# Designing an antibody Fv against an Lrp-family regulator

The surface this antibody covers has two chemically different parts. One is an acidic stretch of helix lined with glutamates, and the other is a hydrophobic patch of proline, isoleucine and leucine with a lysine nearby. They belong to a predicted Lrp-family transcriptional regulator from Eubacteriales.

Target sequence: MDKTDIALLQILSKNASVTATELTSKVNLSVPAINKRISKLKATGIIRRATILTDPKQVGKPITAFVLVVLDRVGDADGLTRYVQADPDVLECYAVTGEYDYLLKICAADIEAFEEKLLRLKKSKGVSKSHTLLALQENKFTPSPLPD

Starting Fv: VH: DVQLQESGPSLVKPSQTLSLTCSVTGDIEKKFYVSWIRKFPGNRLEYMGYVSYSGLTRYNPSLKSRISITRDTSKNQYYLDLNSVTTEDTATYYCANTSKGYWGQGTLVTVSA VL: DIVLTQSPATLSVTPGNSVSLSCRASQSISIILHWYQQKSHESPRLLIKFSNQLMSGIPSRFSGSGSGTDFTLSINSVETEDFGMYFCQQALMSTRTFGGGTKLEIK

Backbone model:
């Protein structure tokens, strides 16, 4: 991956709808050459997928919470995995270091809906404890890193 | 299209239990919550608590020792019990789904000897 | 406890003029604030959800703004049917709370 590929990723990360024609002046390449580079970035998996970002408030899910989870037994995450896969409003799930085992990002339509999601989590097999942090303000959201 | 209607006594004596029923009719969605709210003389609103479709309850801490909110899913009825009432519990009582904006008409309950 | 303070307590206005009603929260509630109207002998009517989302069927002369602790309900060109009580409600916590209300009355 060269400086031209990095420039393409930087431009596309801000606006994926930019056409190859619009890119020609920015990276000094022909349309066919740009298309070949983008296809290779997709084929190698550097561009993982193209998708959309939604506004949680406008789609009716303005509650955002981060939930830390402790499991009864280290490495037995079957109940948690089933919980996470069953609910599309569980947006992220990470195994983490420290006193907790997992970190979840959960959205909900209102506080009552979130408390139902939390009840189901606490009832999941193998879940020992949870700790909830309600997000009050999103100061920055950049879901994908870029190369230097 | 959902309708809520409160029913119960309009007069309760001090130290007794205030018991109200909320009857819900219409096209009730699967995840329906019922809240109880009261309006005091002087136009102050107080959120009392709710019961969810799974039976989860949350109560206003100021009422926690006196309040019970329950339901009968077979009848689509929701119940408010408020124990040990005083004249300060005189209010108009509403049942509602506050997330959807559905409210009953309200029922005035007077606590008086 | 999240306390909501509404001001002014009473607002007198001539129909056709515009007004702003204030709601201040004792701590940040993000954008999770709703506005209700209640006229005499009626149930509360939900006007605005989540600070600025106008409910279906509510006239466009109503608008809301704010986040964190300071919130405003605005009514452009008040009409005679707008007089009554206005309440804000926080819905960040599962036991919701209401403000003390603002009475909007004819001058």

All structures and binding effects here are computed by a model, not measured. Numbering is sequential along each chain and follows no antibody scheme. Binder residues carry a VH or VL label, and unlabelled residues are the target's.

At the start, VH faces the acidic residues Asp110, Glu112, Glu115 and Glu116, helped by VL Arg96. VL covers Lys57, Pro62, Ile63, Leu134 and Leu136. Each variant is made from, and compared with, the best design so far, called the baseline.

## 1. VH Y50F + VL S28N

The predicted effect of VH Y50F + VL S28N is positive. VH Phe50 lacks the tyrosine hydroxyl but still rests against Glu112. In CDR-L1, VL Ser28 only grazes Leu136, whereas the longer asparagine packs against it. That closer fit may explain the gain, though neither replacement is tested alone. Both enter the baseline.

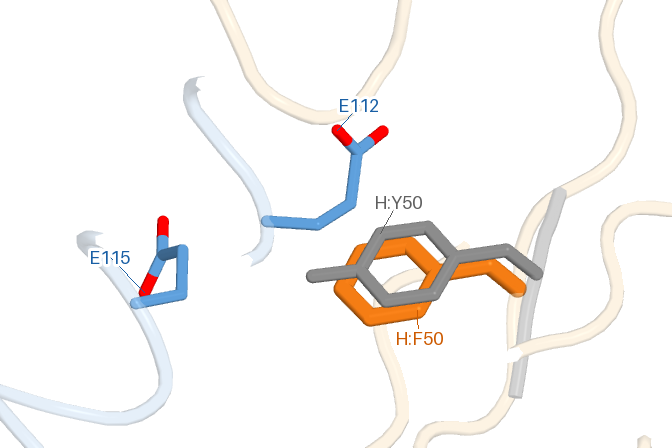
VH Y50F beside Glu112 and Glu115, with the old side chain gray, the new one orange and target residues blue. In every panel, a dashed line is a polar contact in that particular model; the text follows the consensus of the predictions, so the two can differ.

## 2. VH L56I + VL T95I

VH L56I + VL T95I is predicted to impair binding severely. In the baseline, VH Leu56 of CDR-H2 lies against Glu115 and Glu116, while VL Thr95 of CDR-L3 has no consistent target contact. The model cannot place the variant reliably, so there are no new contacts to read. Isoleucine branches closer to the backbone than leucine and may fit the helix poorly, or the VL replacement may disturb its loop. Neither is kept.

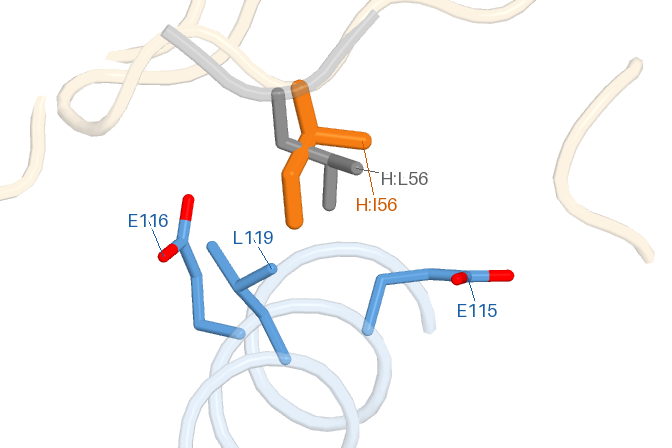
VH L56I with Glu115, Glu116 and Leu119.

## 3. VL N28D + VL F50M

With VL N28D + VL F50M, the Fv is far less likely to bind, by the model, and the baseline stands. No dependable complex emerges. Aspartate puts a charge where VL Asn28 meets the nonpolar Leu136, and methionine removes the ring that VL Phe50, in CDR-L2, lays against Pro62. Aromatic rings pair well with proline, so either replacement could be costly.

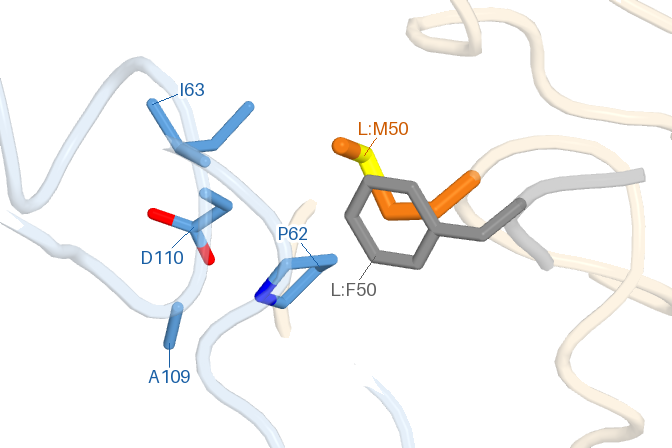
VL F50M with Pro62, Ile63, Ala109 and Asp110.

## 4. VH S99T + VL F50Y

The predicted effect of VH S99T + VL F50Y is about neutral. In CDR-H3, VH Thr99 keeps serine's hydrogen bond to Asp110 and adds packing there. VL Tyr50 stays on Pro62, hydrogen-bonds to the Ala109 backbone, and uses its own backbone to bond with Lys57. Both replacements preserve the original chemistry, which may be why they are tolerated, but the added contacts bring no clear gain. The baseline is unchanged.

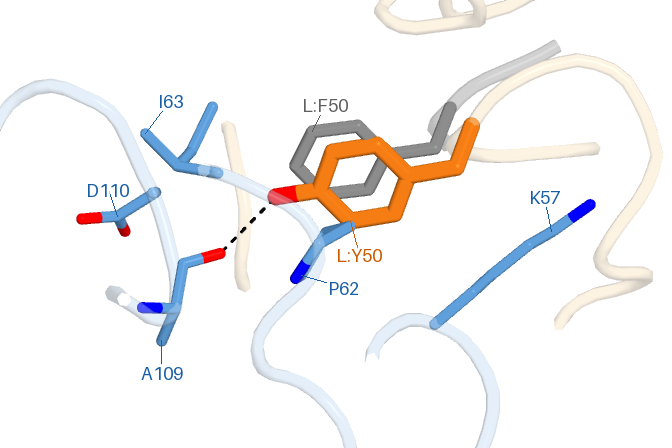
VL F50Y with Lys57, Pro62, Ile63, Ala109 and Asp110.

## 5. VH K100R + VL N28S

VH K100R + VL N28S has a strongly negative predicted effect and is dropped. The variant's position on the target is uncertain. Restoring VL Ser28 probably loosens the contact with Leu136, yet the starting design docks with that same serine. This casts some suspicion on the CDR-H3 replacement, although VH Lys100 makes no stable target contact. The contacts do not explain a loss this large.

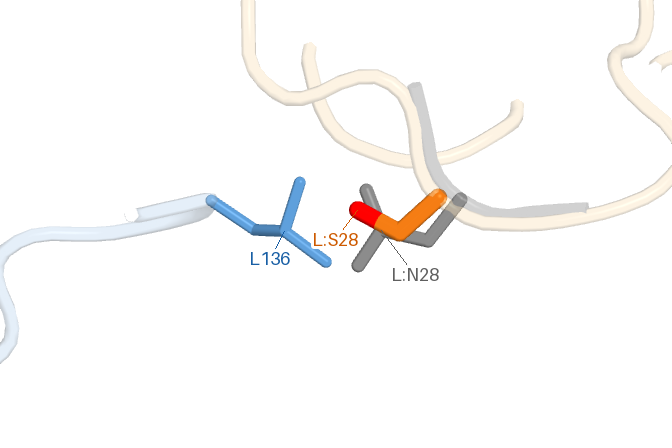
VL N28S next to Leu136.

## 6. VH S54G + VL R96K

VH S54G + VL R96K is predicted to impair binding. Glycine removes the hydroxyl through which VH Ser54 bonds to Glu116, leaving only a glancing contact. VL Lys96 retains arginine's salt bridge with Glu112, while VH Tyr53 loses its hydrogen bond to Arg120. A looser CDR-H2 is a plausible cause, but the shorter lysine may also contribute. The baseline stays.

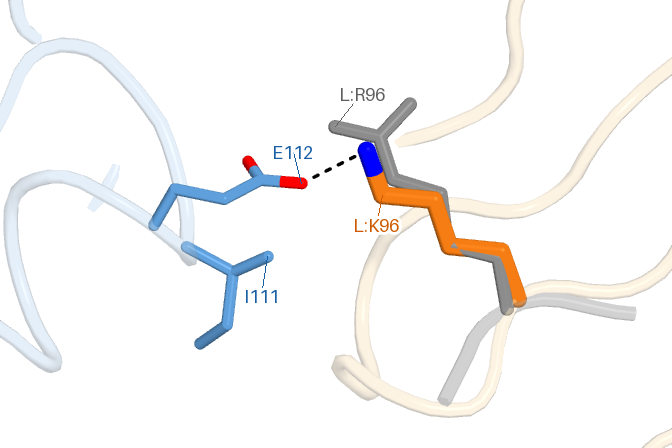
VL R96K with Ile111 and Glu112.

## 7. VH S52E + VL L92I

By the model, VH S52E + VL L92I makes binding much less likely, and no convincing arrangement is found. VH Ser52 hydrogen-bonds to Glu116 and packs against it, so a glutamate here would probably bring like charges together. VL Leu92 sits against Leu134 and Leu136, where isoleucine's different shape could also matter. Both replacements are discarded.

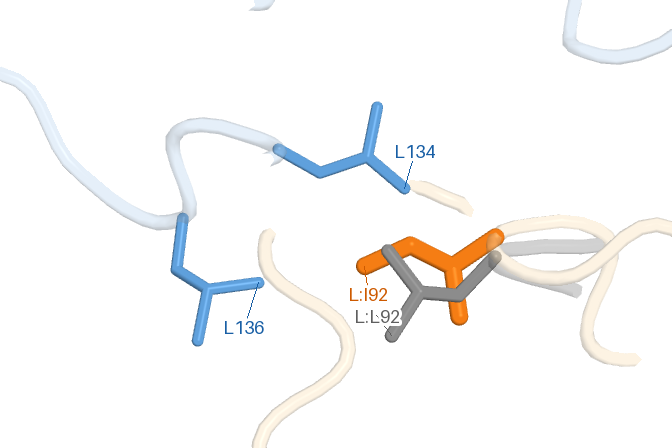
VL L92I with Leu134 and Leu136, the variant overlaid on the baseline pose.

## 8. VL S30L + VL N52Q

The predicted effect of VL S30L + VL N52Q is strongly negative, so neither carries forward. In the baseline, VL Ser30 touches Leu136 and hydrogen-bonds to its backbone, while VL Asn52 bonds to Lys57. A leucine side chain cannot supply serine's bond, and glutamine may hold its amide too far out. Without a trustworthy structure for the variant, both explanations remain inferences.

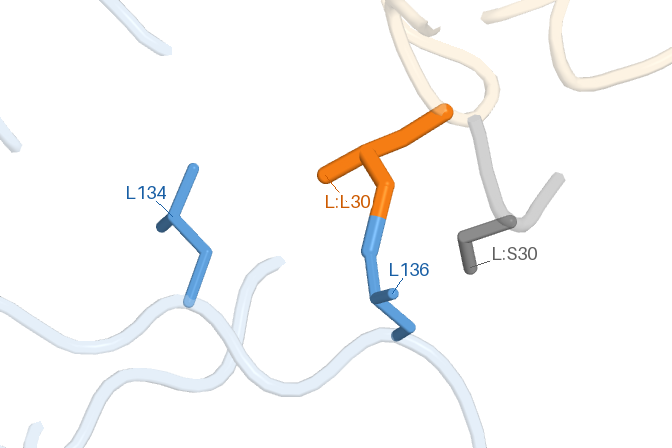
VL S30L with Leu134 and Leu136.

## 9. VL S30R + VL I32L

VL S30R + VL I32L is predicted to impair binding sharply, leaving no reliable docking. Arginine puts a long, charged side chain where the small VL Ser30 meets the Leu136 backbone. Leucine stays hydrophobic but reshapes the side chain that VL Ile32 presents to Ile63. Either could spoil the fit, and the baseline holds.

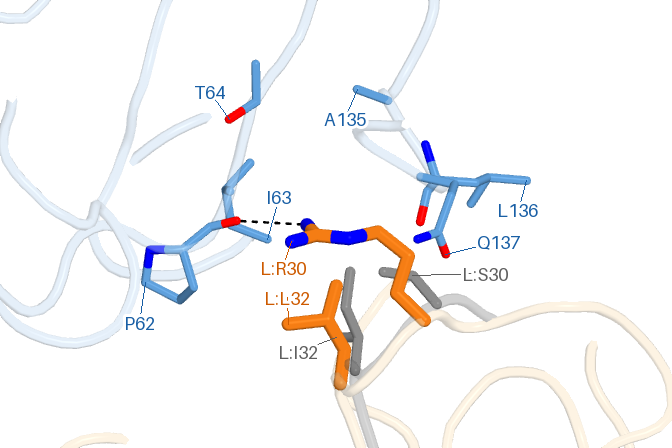
VL S30R + VL I32L with Pro62, Ile63, Thr64, Ala135, Leu136 and Gln137.

## 10. VH S99A + VL S30Y

An Fv carrying VH S99A + VL S30Y is far less likely to bind, by the model, and is set aside. Its binding geometry is unresolved. Alanine lacks the hydroxyl that links VH Ser99 to Asp110, and tyrosine may be too bulky beside Leu136. Leucine, arginine and tyrosine at VL 30 all accompany large losses, suggesting a need for something small and polar, although each comes with a second replacement.

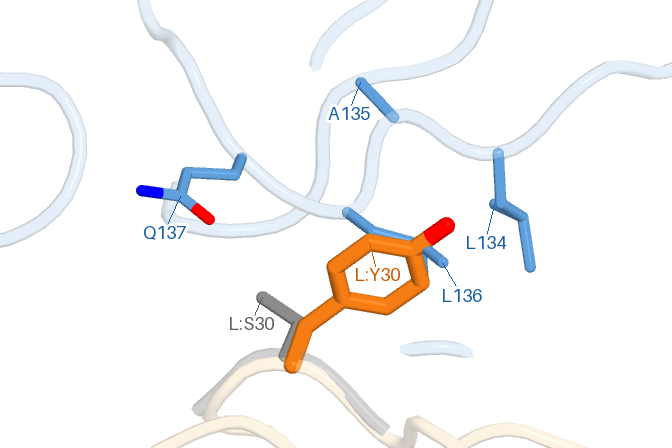
VL S30Y with Leu134, Ala135, Leu136 and Gln137, the variant overlaid on the baseline pose.

## 11. VL I32F + VL N52D

VL I32F + VL N52D is predicted to improve binding. VL Phe32 keeps isoleucine's contact with Ile63 and extends onto Pro62, covering more of the hydrophobic patch. VL Asp52, about the size of asparagine, turns the hydrogen bond with Lys57 into a salt bridge. Either or both may account for the gain, which comes despite VH Tyr53 losing its bond to Arg120. This variant becomes the baseline.

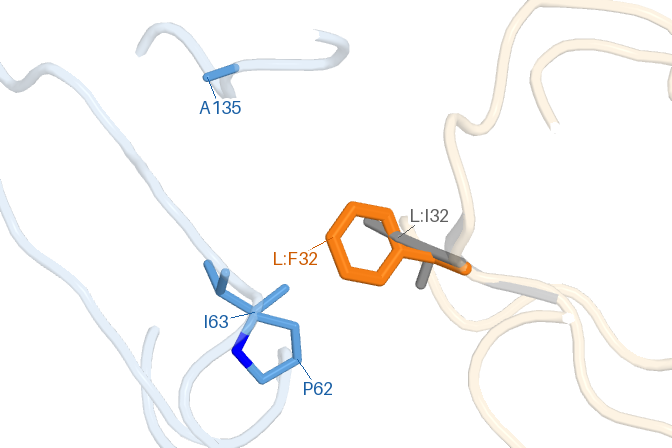
VL I32F with Pro62, Ile63 and Ala135.

## 12. VH Y53F + VL R96Y

For VH Y53F + VL R96Y, the predicted effect is strongly negative, and the model settles on no credible complex. Tyrosine cannot reproduce the salt bridge between VL Arg96 and Glu112, which offers a likely explanation. However, VH Tyr53, which leans on Glu116, loses its hydroxyl at the same time and may share the blame. Neither replacement is retained.

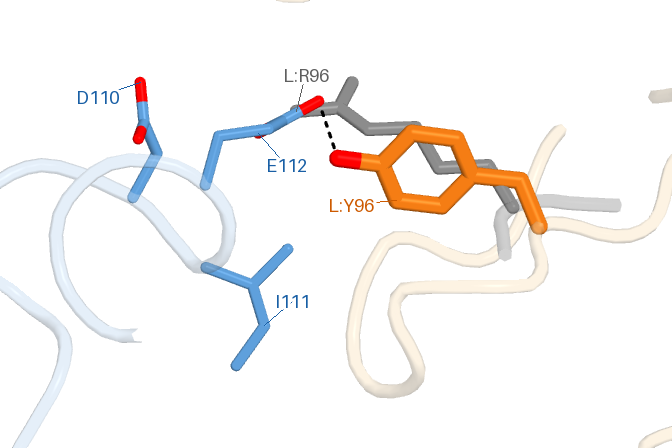
VL R96Y with Asp110, Ile111 and Glu112.

## 13. VH Y33R + VH F50Y

VH Y33R + VH F50Y makes the Fv more likely to bind, by the model, and both join the baseline. In CDR-H1, VH Arg33 preserves tyrosine's packing on Glu112 and adds a salt bridge to Asp110. The restored VH Tyr50 also stays against Glu112 and now hydrogen-bonds to Glu115. Nearby, VH Arg58 gains packing on Glu115, and VL Ser94 shifts its packing from Glu115 to Glu112.

Both replacements give carboxylates a partner, which plausibly suits this acidic surface. The reversal also suggests that removing the hydroxyl in variant 1 need not have been helpful in itself.

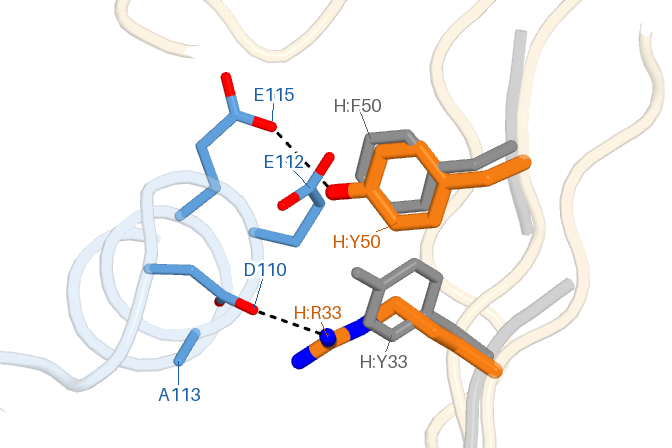
VH Y33R + VH F50Y with Asp110, Glu112, Ala113 and Glu115.

## 14. VH Y50K + VL S94H

VH Y50K + VL S94H is predicted to impair binding greatly and is not adopted. VH Lys50 still contacts Glu112 and forms a salt bridge with it, but tyrosine's hydrogen bond to Glu115 disappears. VL His94 keeps the Ile111 contact, packs on Glu115 in place of Glu112, and loses serine's bond to Glu115. The new charge pair apparently cannot make up for the missing ring and hydrogen bonds.

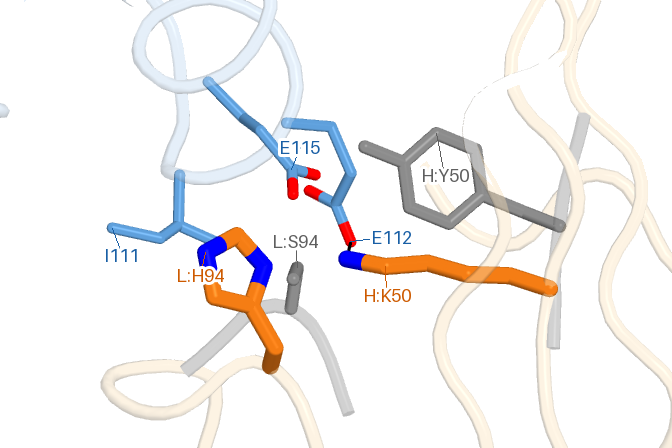
VH Y50K + VL S94H with Ile111, Glu112 and Glu115.

## The resulting design

The best design is variant 13, which differs from the start by VH Y33R + VL S28N + VL I32F + VL N52D.

Final Fv: VH: DVQLQESGPSLVKPSQTLSLTCSVTGDIEKKFRVSWIRKFPGNRLEYMGYVSYSGLTRYNPSLKSRISITRDTSKNQYYLDLNSVTTEDTATYYCANTSKGYWGQGTLVTVSA VL: DIVLTQSPATLSVTPGNSVSLSCRASQNISIFLHWYQQKSHESPRLLIKFSDQLMSGIPSRFSGSGSGTDFTLSINSVETEDFGMYFCQQALMSTRTFGGGTKLEIK

By the model, it is far more likely to bind than the starting Fv, though confidence in its interface is moderate. The bond from VH Tyr53 to Arg120 is present again in this structure.

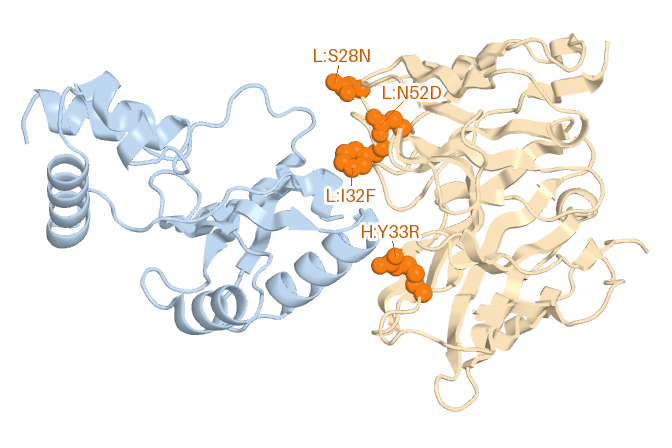
The whole final complex, with the target pale blue, the binder pale orange and side chains that differ from the start as orange spheres.

## What this target wants from a binder

On the acidic surface, the predictions favor arginines supported by hydroxyl groups. VH Arg33 pairs with Asp110, VL Arg96 with Glu112, and VH Arg58 with Glu115. VH Tyr50 and VL Ser94 hydrogen-bond to Glu115, while VH Ser52 and VH Ser54 do the same for Glu116.

On the hydrophobic patch, they favor aromatic rings at VL 32 and VL 50 around Pro62, and leucine at VL 92 against Leu134 and Leu136. Compact polar residues complete the fit, with VL Asn28 and VL Ser30 at Leu136 and VL Asp52 opposite Lys57.

Because the replacements come in pairs, the cautions are inferences. The predictions argue against bulk at VL 30, an acid facing Glu116, removing the charge at VL 96 or the ring at VL 50, and stripping the hydroxyls that meet glutamates, even for a new salt bridge. Nor should a swap from leucine to isoleucine at VH 56 or VL 92 be assumed harmless.